Interviewer: A glutamate stands out on a largely hydrophobic helical patch, beside a beta strand. This is our site on UPF0235 protein E6I44_11725, from a Chloroflexota bacterium.

The target sequence is: MLALRRDGERVTFTIRVTSRAAANSVGGERDGALLVRVSAPPVEGKANRAVIVLLAEALGLPKSAVRVERGTTARTKRVSVPRDAEAALQRLTK

The starting nanobody is: QVQLVESGGGLVQAGGSLRLSCAASGRTDSIYNMGWFRQAPGKEREFVAAIYLIVGRTYYADSVKGRFTISRDNAKNTVYLQMNSLKPEDTAVYYCAASKRVIMGVRAEFYDYWGQGTQVTVSS

Structure prediction before any mutation:
């Protein structure tokens, strides 16, 4: 039950990031947010870059198609991807 | 629960080919990676190949690149490992594994479900 906002050709959603994890991974949902784990430290920019790479890989997108829109320094972040990726995104929450 | 059943192992001469299959059953809509690991006697279990089920992207250990191909049948919840140009050092028990997450890691502890294994023996 991922909370999505559809904005033209993009969808925006919330992720919750765990830093310093054993591996980069994505899957599952809590309180409307997609759960993301990254090995990168919670240091300015590093976690966001790892999130972008991971979601691009998981959704089959180029990195430039994944944007961190808000919460660039917070554990809870707003992210957008192309609308065409919505079905793949929904599958990650199961 | 997810159950994984491997098949297709056997004895083959060096330079030959085998195709392994792994059929998944149960709650298969909750798995996102499937892959193959192998373990030779006296060695640690090592990664062979994986496929991300949502987008179909594939990954291979350097030792098998160009010789092995992982693929899937979307309709059958089945993953295949086509093994060509087999060498005696490919001799091992091959295990199918599956994960409840998309994981950018090749370590066995990141996989949640395992099959029983199928023996592949490559003779000189």

With each chain numbered sequentially, where does the binder sit?

Designer: Its CDR1 loop lies by the target's C-terminus, CDR2 meets the helices and that glutamate, Glu57, and CDR3 follows the strand around Val26. Every structure and outcome here is a computed prediction, with no binding measurements behind it. Each design makes replacements in the template, the best binder so far.

Interviewer: Take Tyr32 to Asn. The tyrosine rests against the target's Arg91, Leu92 and Lys94, hydrogen bonding to the backbone of Arg91 and Lys94. Would this be preferred over the template?

Designer: Yes, it is predicted to bind better and becomes the template. Asn32 only grazes Arg91 and Leu92, but the binder's Arg101 gains hydrogen bonds to target Ser25 and contact with Gly27. Removing the ring may let CDR3 settle closer.

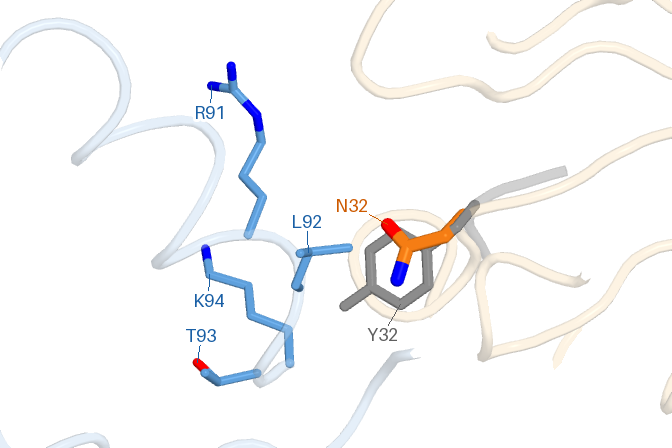
Tyr32 to Asn near target Arg91, Leu92 and Lys94, with the old side chain gray, the new one orange and the target blue. Here and below, any dashes link polar atoms that lie close in one sampled model; a bond that most other predictions lack is treated as absent in the text.

Interviewer: Next, Arg101 to Gly with Ile103 to Val. The arginine hydrogen bonds to target Ser25, Gly27 and Leu35, and the isoleucine touches Ser25. Is binding better, or not?

Designer: Not. It's predicted to be worse, with no reliable placement. Losing arginine's hydrogen bonds is a plausible cause, though the replacements aren't separated.

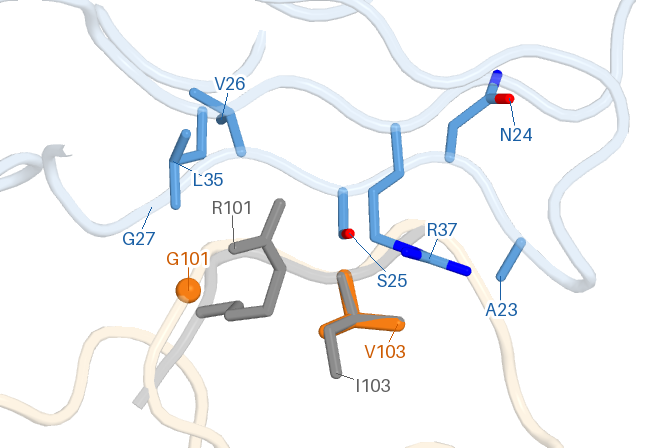
Arg101 to Gly and Ile103 to Val near target Ser25, Gly27 and Leu35.

Interviewer: Predict the consequence of Ser30 to Asn with Met104 to Ile. The serine skims target Lys94. The methionine lies against Asn24, Leu54 and Glu57, with a backbone hydrogen bond to Asn24.

Designer: Probably weaker engagement. Asn30 makes no lasting contact. Ile104 keeps the backbone bond but stops packing against Asn24, and the binder's Arg101 loses its bonds to the target backbone. A branched side chain may shift the loop.

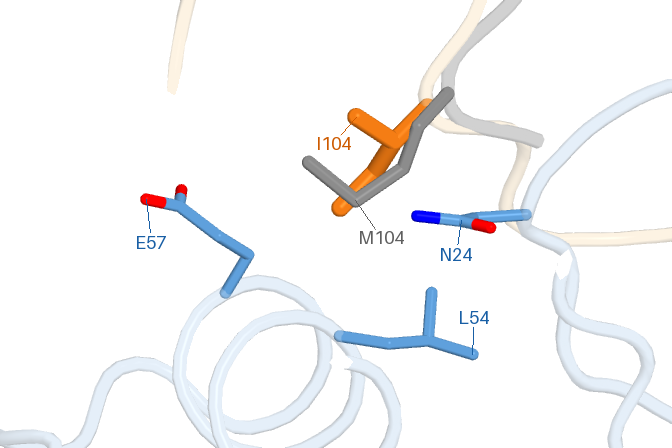
Met104 to Ile near target Asn24, Leu54 and Glu57.

Interviewer: Would Asp29 to Ser with Ser30 to Asp be preferred? Both original residues just brush target Lys94.

Designer: No, the template is predicted to bind better. Ser29 still brushes the lysine and Asp30 finds no stable partner. Such faint contacts don't explain the loss.

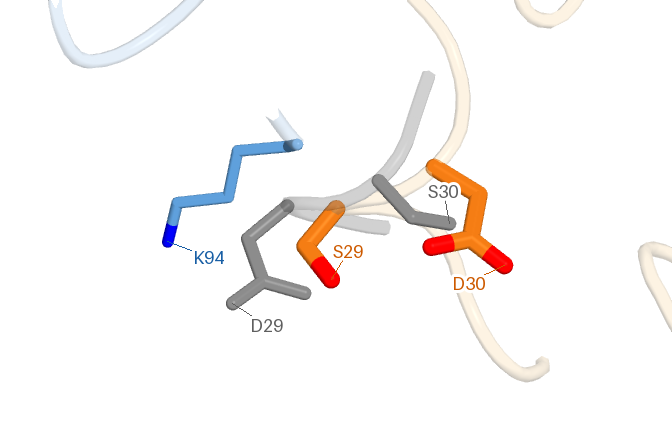
Asp29 to Ser and Ser30 to Asp near target Lys94.

Interviewer: Now Val102 to Leu with Phe110 to Leu. The valine pairs its backbone with target Val26 and touches Ala58 and Leu92, while the phenylalanine covers Ala22 and Ala23. Better, or not?

Designer: Not. The prediction is far worse, and the binding position is uncertain. Leucine could crowd the valine's space, cover the alanines less well than a ring, or both.

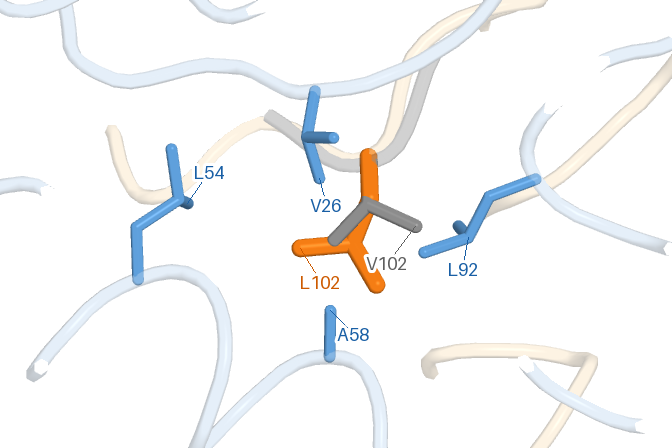
Val102 to Leu near target Val26, Ala58 and Leu92.

Interviewer: What do you predict for Arg57 to Ser with Ile103 to Gln? The binder's arginine forms a salt bridge with target Glu57, and the isoleucine meets Ser25.

Designer: Probably much weaker engagement, without a dependable pose. Serine cannot supply the charge and glutamine makes a nonpolar contact polar, so either could contribute.

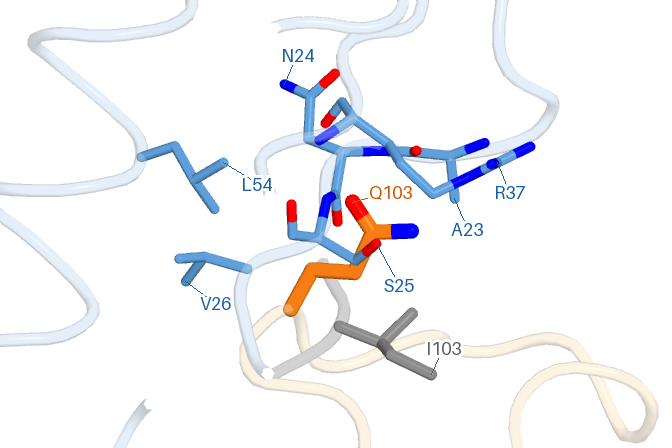
Ile103 to Gln, laid onto the template's pose, near target Asn24, Ser25 and Val26.

Interviewer: Would Val55 to Asn with Met104 to Thr be favored? The valine sits against target Leu59 and Gly60, and the methionine reaches Asn24, Leu54 and Glu57.

Designer: No, the template is expected to bind far better, and this design doesn't settle into place. Both replacements put polar groups beside target leucines, probably sacrificing hydrophobic contact.

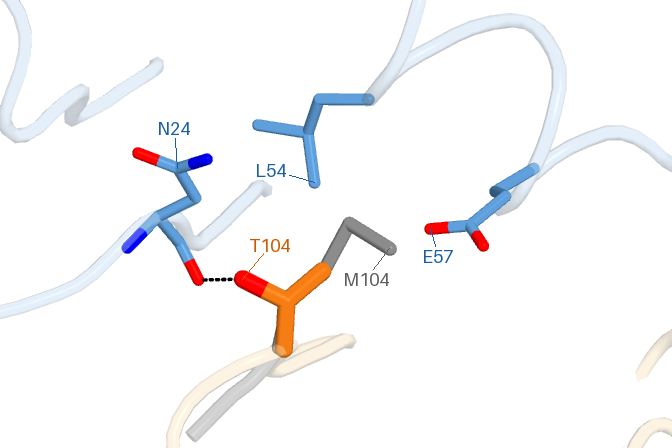
Met104 to Thr near target Asn24, Leu54 and Glu57.

Interviewer: Consider Ile54 to Phe with Gly105 to Met. The isoleucine contacts target Ala88, Arg91 and Leu92, and the glycine grazes Ala23. Is that better?

Designer: It's predicted to be worse, with no clear docking position. Both add bulk, and there may be too little room at either place.

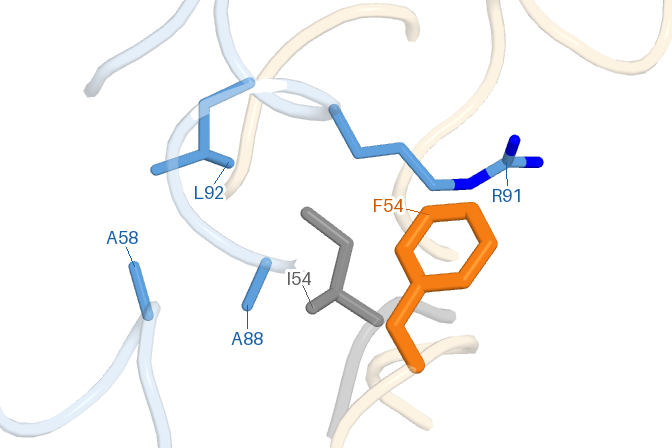
Ile54 to Phe near target Ala88, Arg91 and Leu92.

Interviewer: Predict the effect of Val55 to Leu alone, where the valine meets target Leu59 and Gly60.

Designer: Probably much weaker engagement, and no trustworthy pose emerges. Leucine is hydrophobic too, so size and shape seem to matter at this close approach to the helix's end.

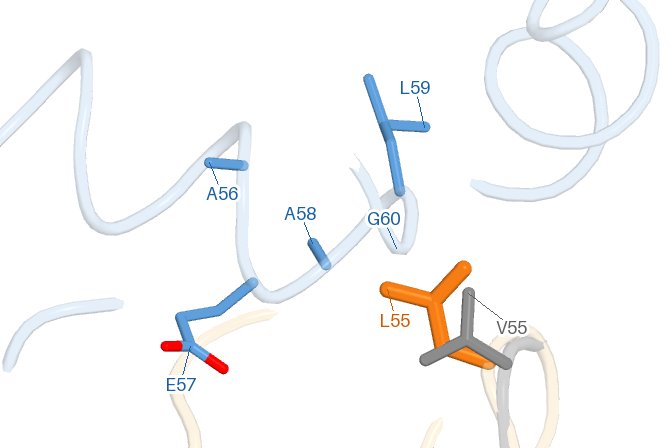
Val55 to Leu, laid onto the template's pose, near target Ala58, Leu59 and Gly60.

Interviewer: Would Tyr52 to Ile with Ile103 to Val be preferred? The tyrosine has no consistent target contact, and the isoleucine leans on target Ser25.

Designer: Yes, it is predicted to bind far better and becomes the template. Ile52 lightly touches target Glu57 and Ala58, and Val103 keeps Ser25. The binder's Val55 gains contact with Ala58 and its Val102 with Val26, while its Ile54 leaves Leu92. Smaller side chains may let the loops seat better, though neither earns the credit alone. Val103 also appeared alongside Gly101, which strengthens the suspicion that glycine caused that loss.

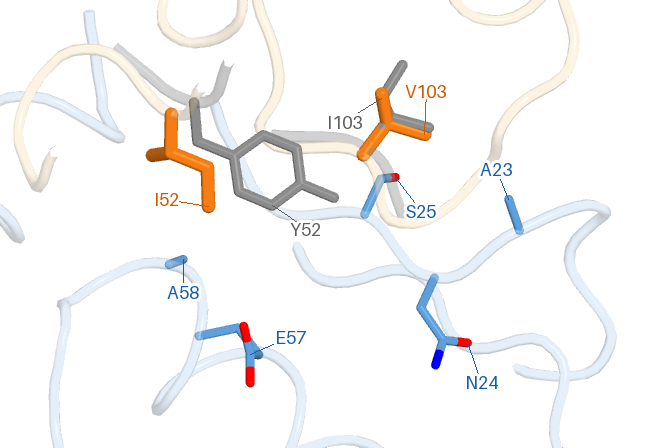
Tyr52 to Ile and Ile103 to Val near target Ser25, Glu57 and Ala58.

Interviewer: Next is Met104 to Phe, at the contact with target Asn24, Leu54 and Glu57. Better, or not?

Designer: Not. It's predicted to be far worse. Phenylalanine keeps those contacts, and the binder's Asp29 gains a salt bridge to Lys94. But its Tyr59 loses a hydrogen bond to Glu57, its Arg101 loses the Ser25 backbone, and its Val55 leaves Ala58. The rigid ring seems to displace surrounding contacts that flexible methionine allows.

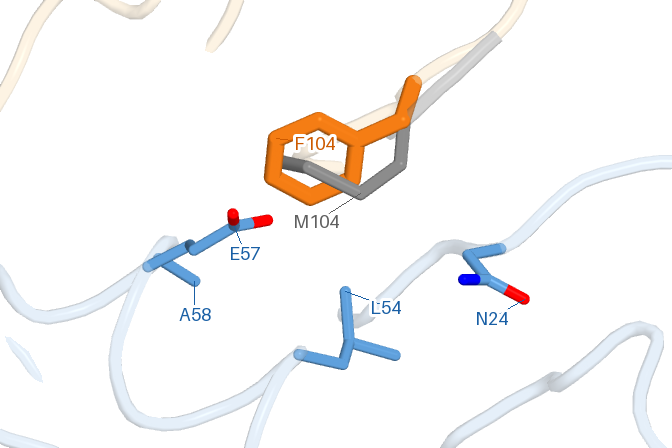
Met104 to Phe near target Asn24, Leu54 and Glu57.

Interviewer: And your prediction for Arg57 to Lys together with Met104 to Phe? Both original residues touch target Glu57, the arginine through a salt bridge.

Designer: Probably much weaker engagement. Lysine keeps the bridge but loses the packing, and Phe104 no longer packs against Asn24. The binder's Ile54 regains Leu92, but the same surrounding contacts disappear as before. Phe104 alone does comparable harm, so lysine's effect is unclear.

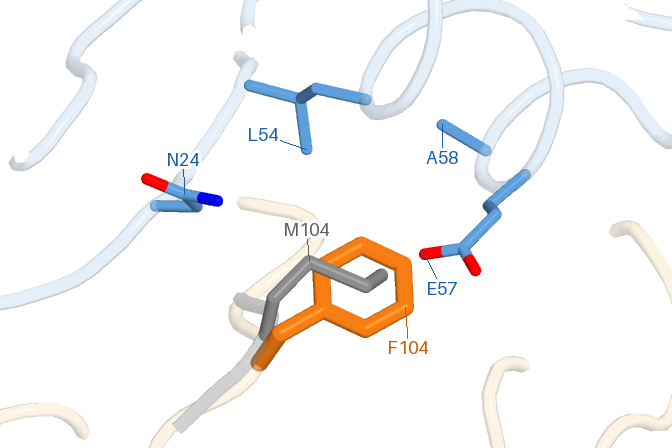
Met104 to Phe near target Asn24, Leu54, Glu57 and Ala58.

Interviewer: Would Val55 to Leu with Phe110 to Val be preferred? The valine now touches target Ala58, Leu59 and Gly60, and the ring covers Ala22 and Ala23.

Designer: No, the template is predicted to bind far better, and this design's placement is unresolved. Leu55 was costly by itself earlier, so we learn little about Val110.

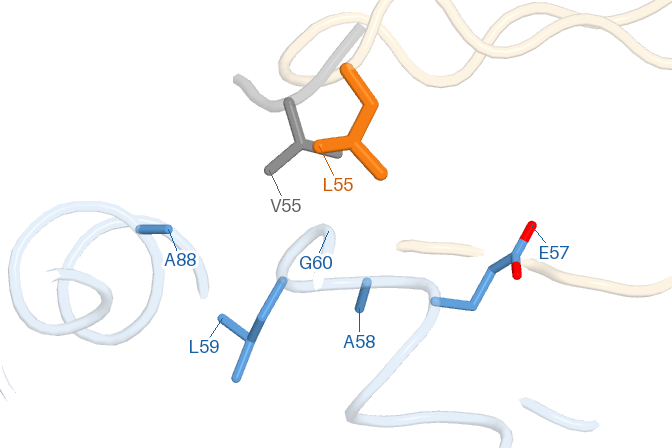
Val55 to Leu near target Ala58, Leu59 and Gly60.

Interviewer: Take Arg101 to Lys. The arginine lies along the target strand near Arg37, hydrogen bonding to Ser25's side chain and the backbone of Ser25, Gly27 and Leu35. Is binding better?

Designer: No, it's predicted to be worse. Lysine still lies along the strand, but the hydrogen bonds vanish while the like charge of Arg37 stays close. Arginine's broad guanidinium group probably offsets that repulsion by bonding in several directions.

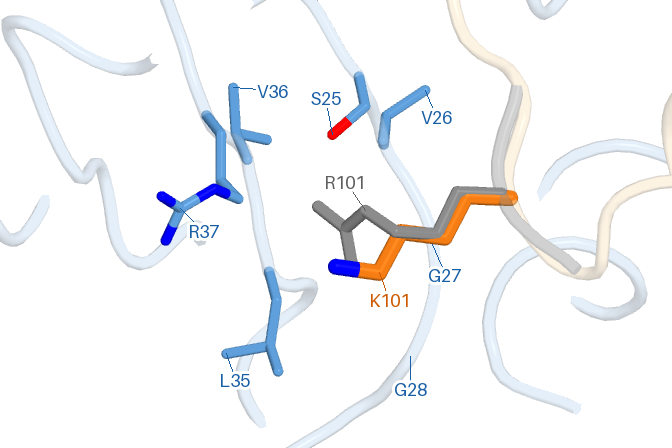
Arg101 to Lys near target Ser25, Gly27, Leu35 and Arg37.

Interviewer: Predict the consequence of Ile54 to Ala with Glu109 to Arg. The isoleucine touches target Ala88 and Arg91, and the glutamate has no regular partner.

Designer: Probably stronger engagement, so this becomes the template. Ala54 keeps only Ala88, and Arg109 skims target Ala22. Less bulk against the helix may help, which would fit the loss seen with Phe54, but the contacts don't show which replacement matters.

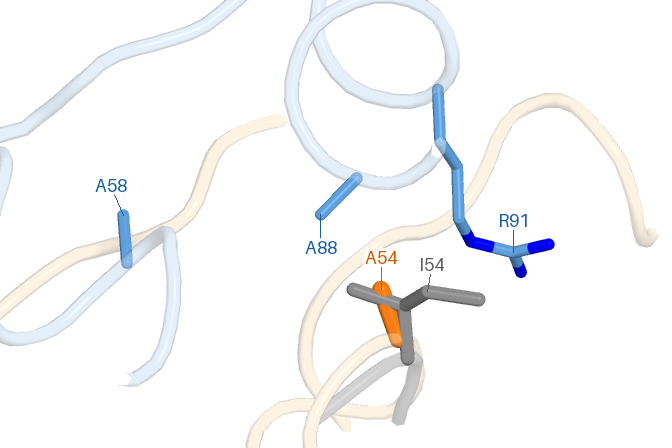
Ile54 to Ala near target Ala58, Ala88 and Arg91.

Interviewer: Would Val55 to Ile with Lys100 to Arg be favored? The valine contacts target Leu59 and Gly60, while the lysine holds no steady contact.

Designer: No, the template is predicted to bind better. Ile55 keeps Leu59 but loses Gly60, and Arg100 finds no partner either. Tight space at position 55 would fit, though isoleucine isn't tested alone.

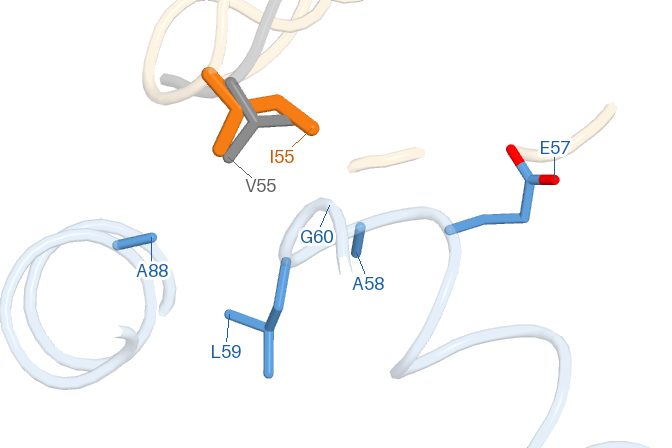
Val55 to Ile near target Leu59 and Gly60.

Interviewer: Which design is best overall?

Designer: The one carrying Tyr32 to Asn, Tyr52 to Ile, Ile54 to Ala, Ile103 to Val and Glu109 to Arg. It is predicted to bind far better than the start, with a confidently modelled interface.

Its sequence is: QVQLVESGGGLVQAGGSLRLSCAASGRTDSINNMGWFRQAPGKEREFVAAIILAVGRTYYADSVKGRFTISRDNAKNTVYLQMNSLKPEDTAVYYCAASKRVVMGVRARFYDYWGQGTQVTVSS

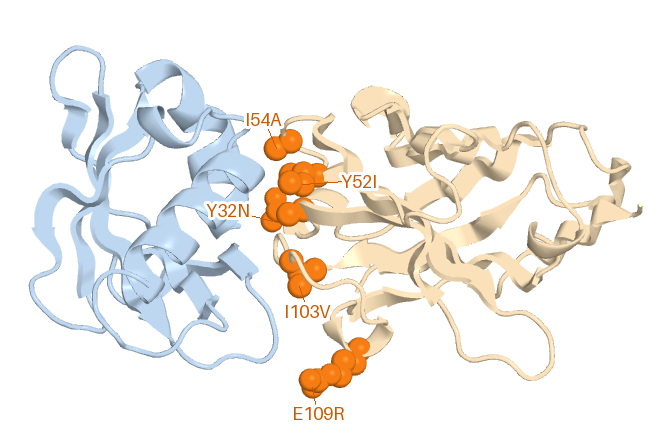
The final complex, with the target pale blue, the binder pale orange and side chains that differ from the start as orange spheres.

Interviewer: So what does this target want from a binder?

Designer: The predictions favor a CDR3 that follows the target strand, with the backbones of Val102 and Met104 bonding to target Val26 and Asn24. They favor arginine at binder position 101 for its hydrogen bonds, flexible methionine at 104, and compact, hydrophobic valine at 55 against target Leu59 and Gly60. The best design also holds target Glu57 with its Arg57 and Tyr59 and covers Ala22 and Ala23 with its Phe110, though these aren't tested singly.

Around that core, the predictions favor a smaller residue than tyrosine at binder position 32 and, on evidence from paired replacements, smaller side chains at 52, 54 and 103. They argue against lysine at 101, a ring at 104 and leucine at 55, since keeping charge or hydrophobicity appears insufficient when the shape changes.